The target is a Zn-ribbon domain-containing OB-fold protein from Haloarchaeobius.

Target sequence: MSRASAHPGYDDFLDAIDADAGYYLHCQSGHGVVPPARRCPVCGDVELEKRQLPETGVLEDVTTIHVAPTAFEGAAPYHVGLARFGSVTVTGRVRGLDDAETATGTDVVPSAEPAASGDARLLVLRPTE

Starting minibinder: NYEPGSAAYKQIMDLISMIEVLEEHLKKVKKRKKKGDKEAEREIKRTEREIRVLERILRKLMQ

Structure prediction before any mutation:
Amino acid sequence: MSRASAHPGYDDFLDAIDADAGYYLHCQSGHGVVPPARRCPVCGDVELEKRQLPETGVLEDVTTIHVAPTAFEGAAPYHVGLARFGSVTVTGRVRGLDDAETATGTDVVPSAEPAASGDARLLVLRPTE
Amino acid sequence: NYEPGSAAYKQIMDLISMIEVLEEHLKKVKKRKKKGDKEAEREIKRTEREIRVLERILRKLMQ
Repeated sequence: MSRASAHPGYDDFLDAIDADAGYYLHCQSGHGVVPPARRCPVCGDVELEKRQLPETGVLEDVTTIHVAPTAFEGAAPYHVGLARFGSVTVTGRVRGLDDAETATGTDVVPSAEPAASGDARLLVLRPTE
Repeated sequence: NYEPGSAAYKQIMDLISMIEVLEEHLKKVKKRKKKGDKEAEREIKRTEREIRVLERILRKLMQ
């Protein structure tokens, strides 16, 4: 029985990250889908196969956000970034940076971590040490 | 193209929310500039850059 499904929840995806079983979905036309969705956003294919996410990615873009929503007072500043994991890119918060302005090219790993001000978890990208 | 309840939808909505917060902040800083706040111009430029980067990330997610 495949764990790949048309619409896995965000928490299910984060649980996989926590278990060192991070994954993306792959459609029959070769498009990668991460985080999971019910169908490929490029071609609409609903037959999606789970593929293992590479252990590390490379940070391609990052910005520091200096204003947070009211629901997350005290969460700013925070970083948002995009990292390449082989054939797919993964978006998440970035934590553990010394200097965000020189962070492009840094090797990162995915992590499921609490939001700064709530019970919810989010996908975090952390530098390898 | 993204269905509510999926991980992809959640992430896209979070990015949209971040952009909306920054756009509202930008309005406030622009008002401070008109009132003579000398630091507002730098903050406008910073906020505009943050929005541009988030919009670029959002476009890549939505392809």

All structures and effects on binding here are computed predictions, not measurements.

The first variant changes the binder with p.Leu54Phe, in helix 2, where the leucine rests against the target's Ile65 and Val80. Carrying it, the binder is probably far weaker than the starting design, which remains the reference. The model cannot place the variant reliably, so there are no new contacts to read. An aromatic ring may be too bulky for this hydrophobic spot.

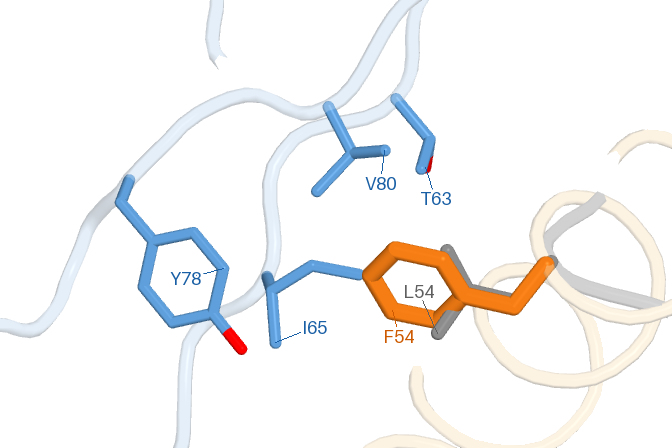
p.Leu54Phe laid onto the reference pose near Thr63, Ile65, Tyr78 and Val80, with the old side chain gray, the new one orange and target residues blue. These views use one predicted model apiece and draw its polar contacts as dashes; only those that persist from model to model count as bonds in the text.

Next, p.Pro4Lys alters a loop residue with no lasting target contact, while p.Leu22Lys replaces a helix 1 leucine lying against the target's Ile65 and Val67. Against the reference, the pair likely loses on binding by a wide margin. Lys4 makes no consistent contact either, and Lys22 trades the hydrophobic contacts for a hydrogen bond to the target's Thr64 backbone. Putting a charge on a nonpolar patch is the likelier cause, though neither mutation is tested alone.

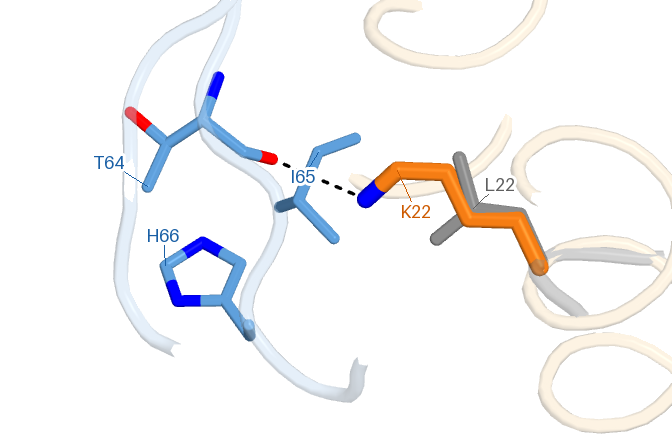
p.Leu22Lys near the target's Thr64, Ile65 and His66, with the old binder laid onto the new pose.

In helix 1, p.Ala8Val enlarges a residue that touches the target's Pro35 and Ala37 and shares a backbone hydrogen bond with its Pro36. Where this mutation is made, predicted affinity is preserved, and the reference stands. Valine keeps the same contacts, so the extra bulk seems tolerated but unrewarded.

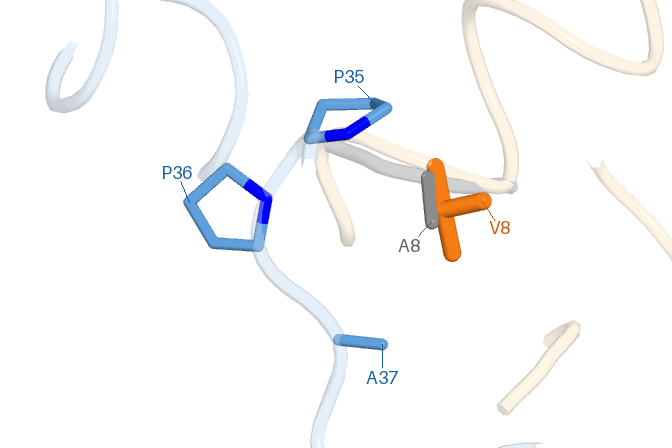
p.Ala8Val beside the target's Pro35, Pro36 and Ala37.

The next variant combines p.Ser6Asp, at a loop serine grazing the target's Pro36 and Ala37, with p.Arg56Tyr, at a helix 2 arginine salt-bridged to its Asp61. Together they make for an essentially unchanged binder in the prediction and are not kept. Asp6 touches the target's Ala37 and engages Arg38 through a salt bridge and a hydrogen bond to its backbone. Tyr56 gives up the old bridge and leans on the target's Leu82. Gains and losses may cancel, or all may be small.

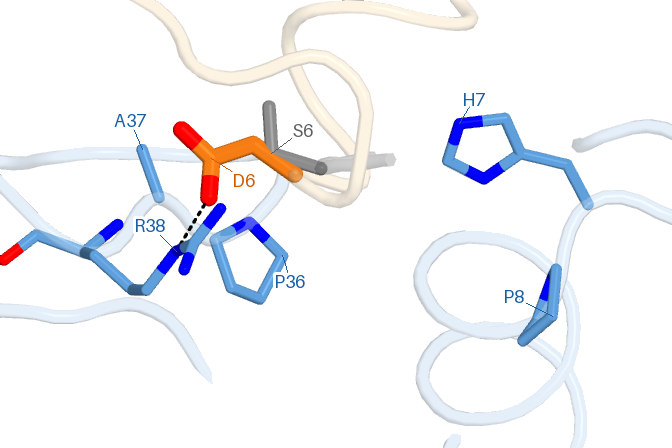
p.Ser6Asp among the target's His7, Pro8, Pro36, Ala37 and Arg38.

Then comes p.Asn1Gln, at a terminus that only brushes the target's Arg39, with p.Glu50Tyr in helix 2. The glutamate lies along the target's Thr64 and Ile65 and hydrogen-bonds to its His66. This double mutant should bind much less avidly than the reference, and no trustworthy binding mode emerges. Losing the well-connected glutamate is the more plausible explanation, but the pair cannot prove it.

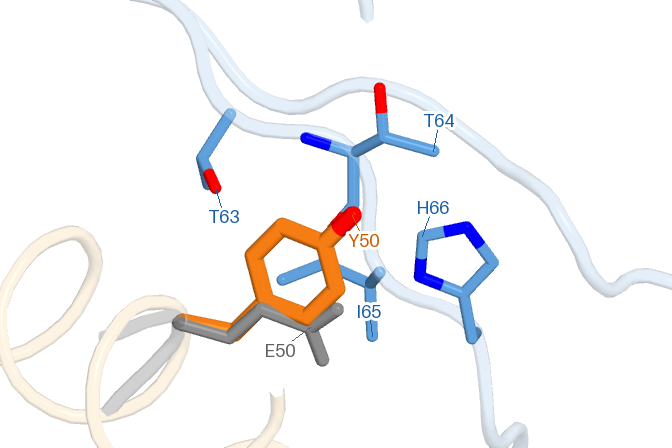
p.Glu50Tyr laid onto the reference pose near the target's Thr63, Thr64, Ile65 and His66.

In helix 1, p.Met18Glu and p.Val21Ala come together. The methionine contacts the target's Tyr78 and Val80, and the valine its Val67, Ala68 and Pro69. Carrying both, the binder is probably stronger, and it becomes the reference. Glu18 hydrogen-bonds to the target's Tyr78 and also lies against its Pro69 and Phe72, while Ala21 retains only Pro69. A carboxylate suits a tyrosine hydroxyl in a way methionine cannot, which may explain the gain, although the smaller residue at 21 could contribute.

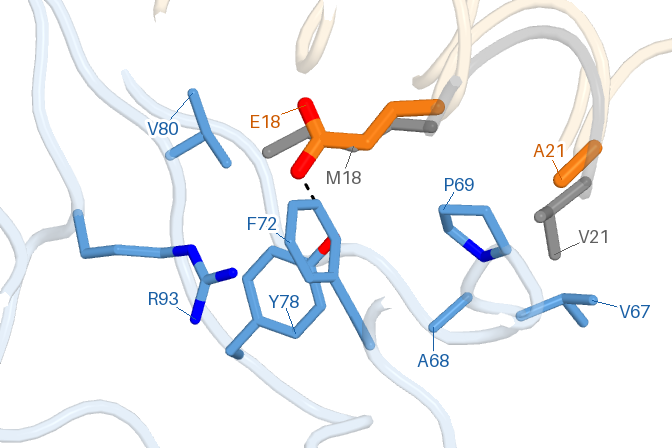
p.Met18Glu and p.Val21Ala with the target's Val67, Ala68, Pro69, Phe72, Tyr78, Val80 and Arg93.

On that background, p.Ala21Met lengthens the alanine touching the target's Pro69. Against the reference, it likely wins on binding, and it is carried forward. Met21 spans the target's Val67 and Pro69, and the binder's Leu22 regains contact with Ile65, although Glu18 leaves Pro69. A flexible nonpolar chain presumably covers this hydrophobic loop better than a methyl group does.

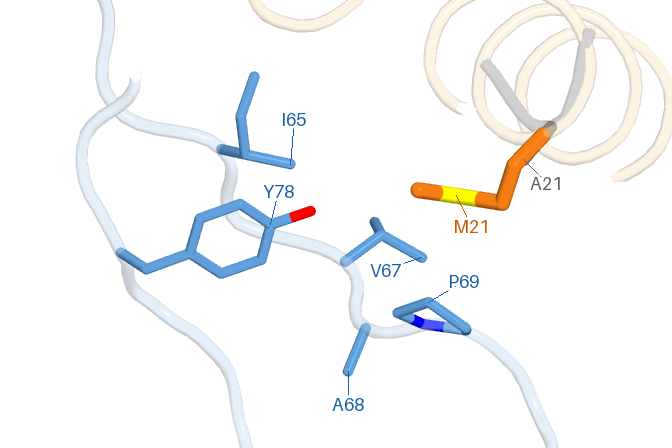
p.Ala21Met with the target's Ile65, Val67, Ala68, Pro69 and Tyr78.

The next pair is p.Gln11Ser and p.Gln63Ala. Gln11, in helix 1, touches the target's Thr91 and hydrogen-bonds to its backbone, while the terminal Gln63 skims its His31 and Val42. Where both are made, predicted affinity slips, so they are dropped. Ser11 still hydrogen-bonds to Thr91, but no longer to the backbone, and loses the packing. Ala63 stays marginal. Serine may be too short, though its effect is not isolated.

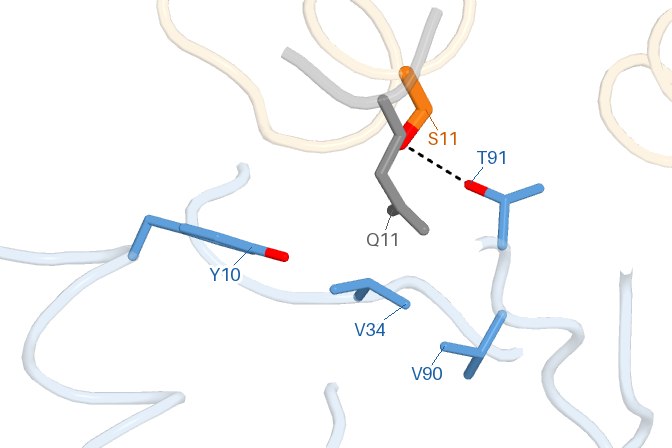
p.Gln11Ser near the target's Tyr10, Val34, Val90 and Thr91.

With p.Glu3Ala, the binder loses a loop glutamate that now only grazes the target's Arg38. Against the target, this makes for an unchanged binder as modelled, and the reference stays. Ala3 has no persistent partner, suggesting that the charge adds little in this pose.

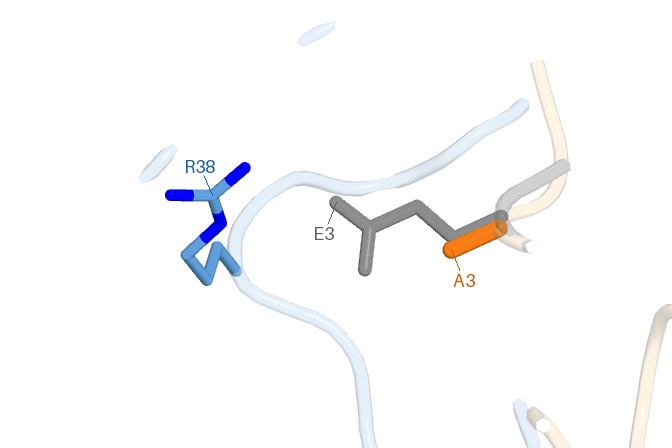
p.Glu3Ala and the target's Arg38.

Next, p.Leu15Phe enlarges a helix 1 leucine in faint contact with the target's Val80 and Thr91, and p.Glu50Gly removes the side chain that meets its Thr64, Ile65 and His66. The mutant should bind far less avidly than the reference. Phe15 reaches Val80, but Gly50 holds nothing and the binder shifts on the target. The missing glutamate, glycine's poor fit to a helix and the added ring could each play a part.

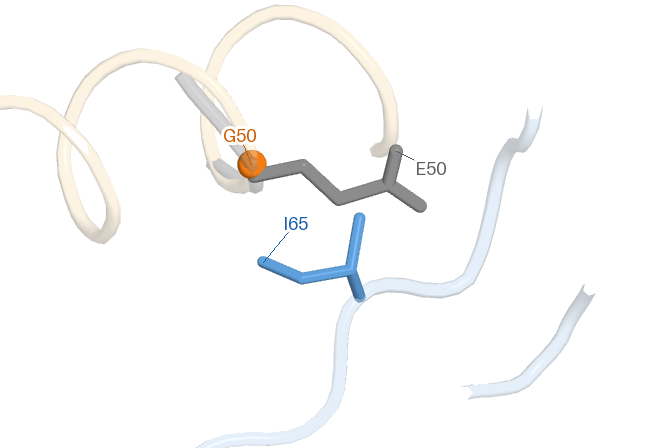
p.Glu50Gly near the target's Ile65, with the old binder laid onto the new pose.

In helix 2, p.Arg46Gln replaces an arginine resting on the target's His66. Carrying it, the binder is probably no different from the reference, which is retained. Gln46 keeps the contact and adds a hydrogen bond, while the binder's Lys60 loses its salt bridge to the target's Glu60. A positive charge seems unnecessary at 46.

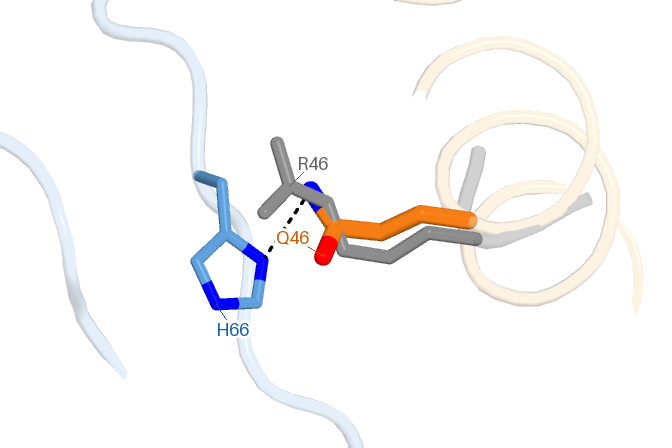
p.Arg46Gln beside the target's His66.

Back in helix 1, p.Lys10Arg changes a lysine lying against the target's His7 and Tyr10. Against the reference, it likely loses on binding and is discarded. Arg10 leaves Tyr10 and hardly reaches His7, although the binder's Glu18 gains a salt bridge to the target's Arg93. With the charge unchanged, the likely issue is shape, as the broad guanidinium may not settle where lysine does.

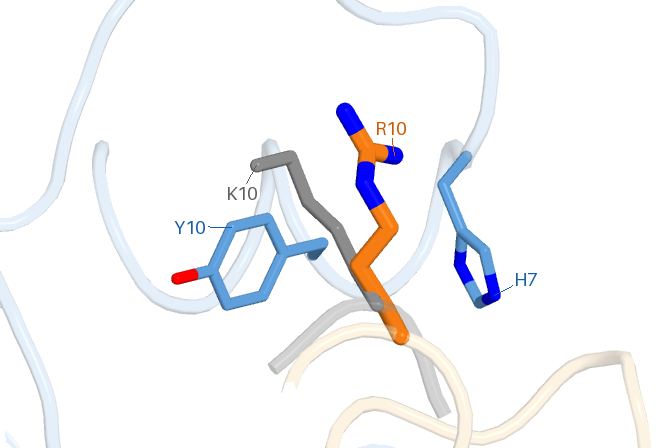
p.Lys10Arg with the target's His7 and Tyr10.

Then p.Glu18Phe is paired with p.Lys60Glu. Glu18 hydrogen-bonds to the target's Tyr78, and Lys60, in helix 2, forms salt bridges with its Glu60 and Asp61 and touches its Leu82. Where both are made, predicted affinity falls steeply, and the model finds no dependable pose. Phenylalanine cannot make the hydrogen bond, and the new glutamate would face like charges, so either could be responsible.

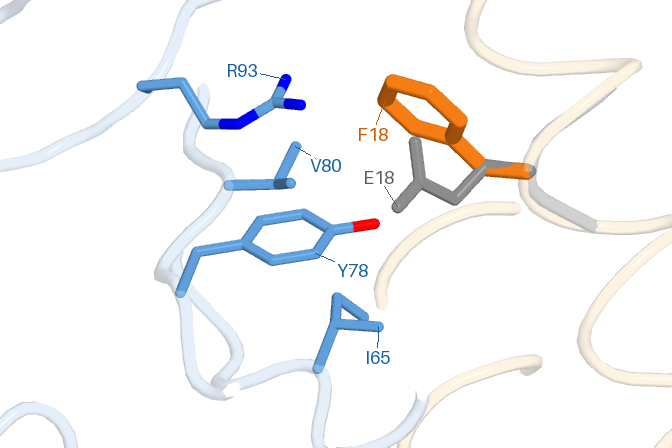
p.Glu18Phe laid onto the reference pose near the target's Ile65, Tyr78, Val80 and Arg93.

On its own, p.Glu18Asp shortens the side chain that touches and hydrogen-bonds to the target's Tyr78. It is predicted to make for an unchanged binder and is not adopted. Asp18 loses the packing but keeps the hydrogen bond, suggesting that the carboxylate matters more than chain length.

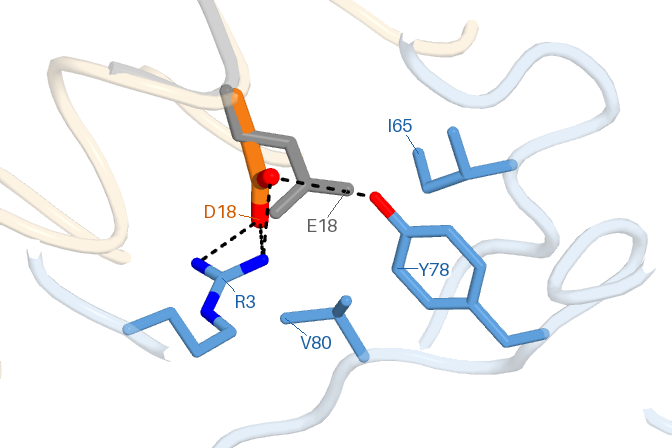
p.Glu18Asp with the target's Arg3, Ile65, Tyr78 and Val80.

Further along helix 1, p.His25Tyr swaps the ring that sits against the target's Val67. The mutant should bind about as well as the reference, which stays. Tyr25 makes the same contact, so either ring appears to serve.

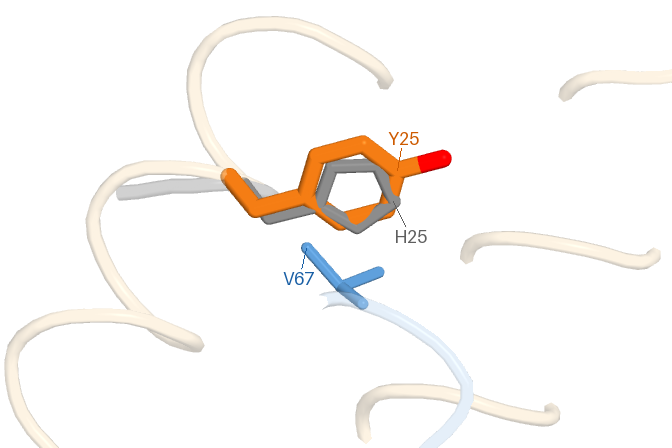
p.His25Tyr beside the target's Val67.

The single mutation p.Glu50Thr replaces the glutamate running along the target's Thr64 and Ile65 to His66. Carrying it, the binder is probably weaker than the reference. Thr50 touches the target's Thr63 and hydrogen-bonds to the Thr64 backbone, but loses Ile65 and His66. Glutamate's reach and carboxylate seem to be what count, which also fits the variants with tyrosine and glycine here.

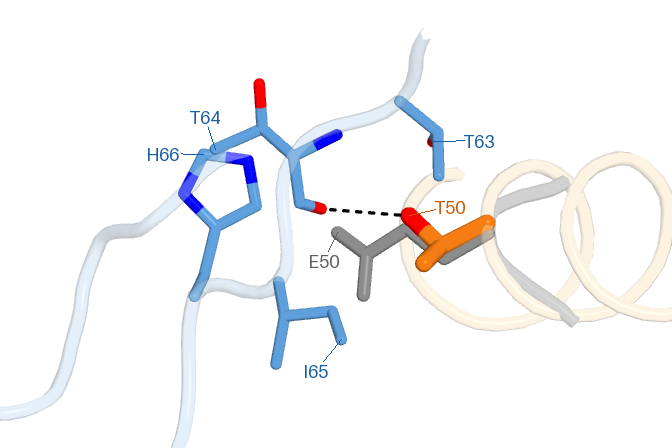
p.Glu50Thr with the target's Thr63, Thr64, Ile65 and His66.

The best design overall carries p.Met18Glu and p.Val21Met relative to the start. It is predicted to bind far better, with a confidently modelled interface.

Final sequence: NYEPGSAAYKQIMDLISEIEMLEEHLKKVKKRKKKGDKEAEREIKRTEREIRVLERILRKLMQ

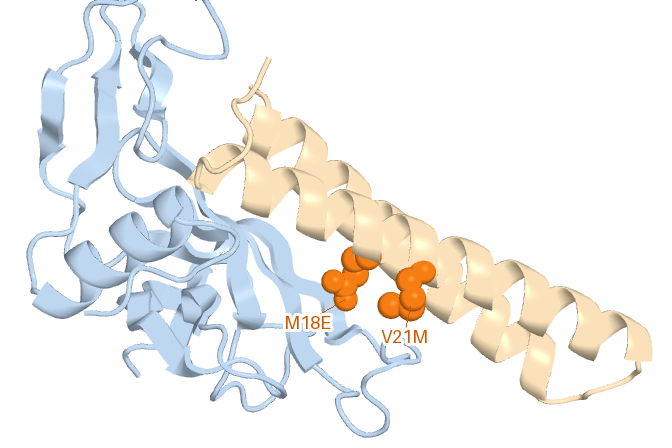
The final complex, with the target pale blue, the binder pale orange and side chains differing from the start as orange spheres.

For this target, the predictions favor aliphatic side chains over its Ile65, Val67, Pro69 and Val80, supplied by the binder's Met21, Leu22 and Leu54. They also favor an acid at binder position 18 for the target's Tyr78, glutamate at 50 for its His66, and lysine at 10 against its His7 and Tyr10. Gln11 at the target's Thr91 and Lys60 facing its Glu60 and Asp61 look worth keeping, though both are changed only in pairs. Binder positions 3, 8, 25 and 46 tolerate the substitutions tried.

The predictions argue against phenylalanine at 54, arginine at 10 and replacing Glu50. Less certainly, they also disfavor lysine at 22, serine at 11, an aromatic ring at 15 or 18, and an acid at 60.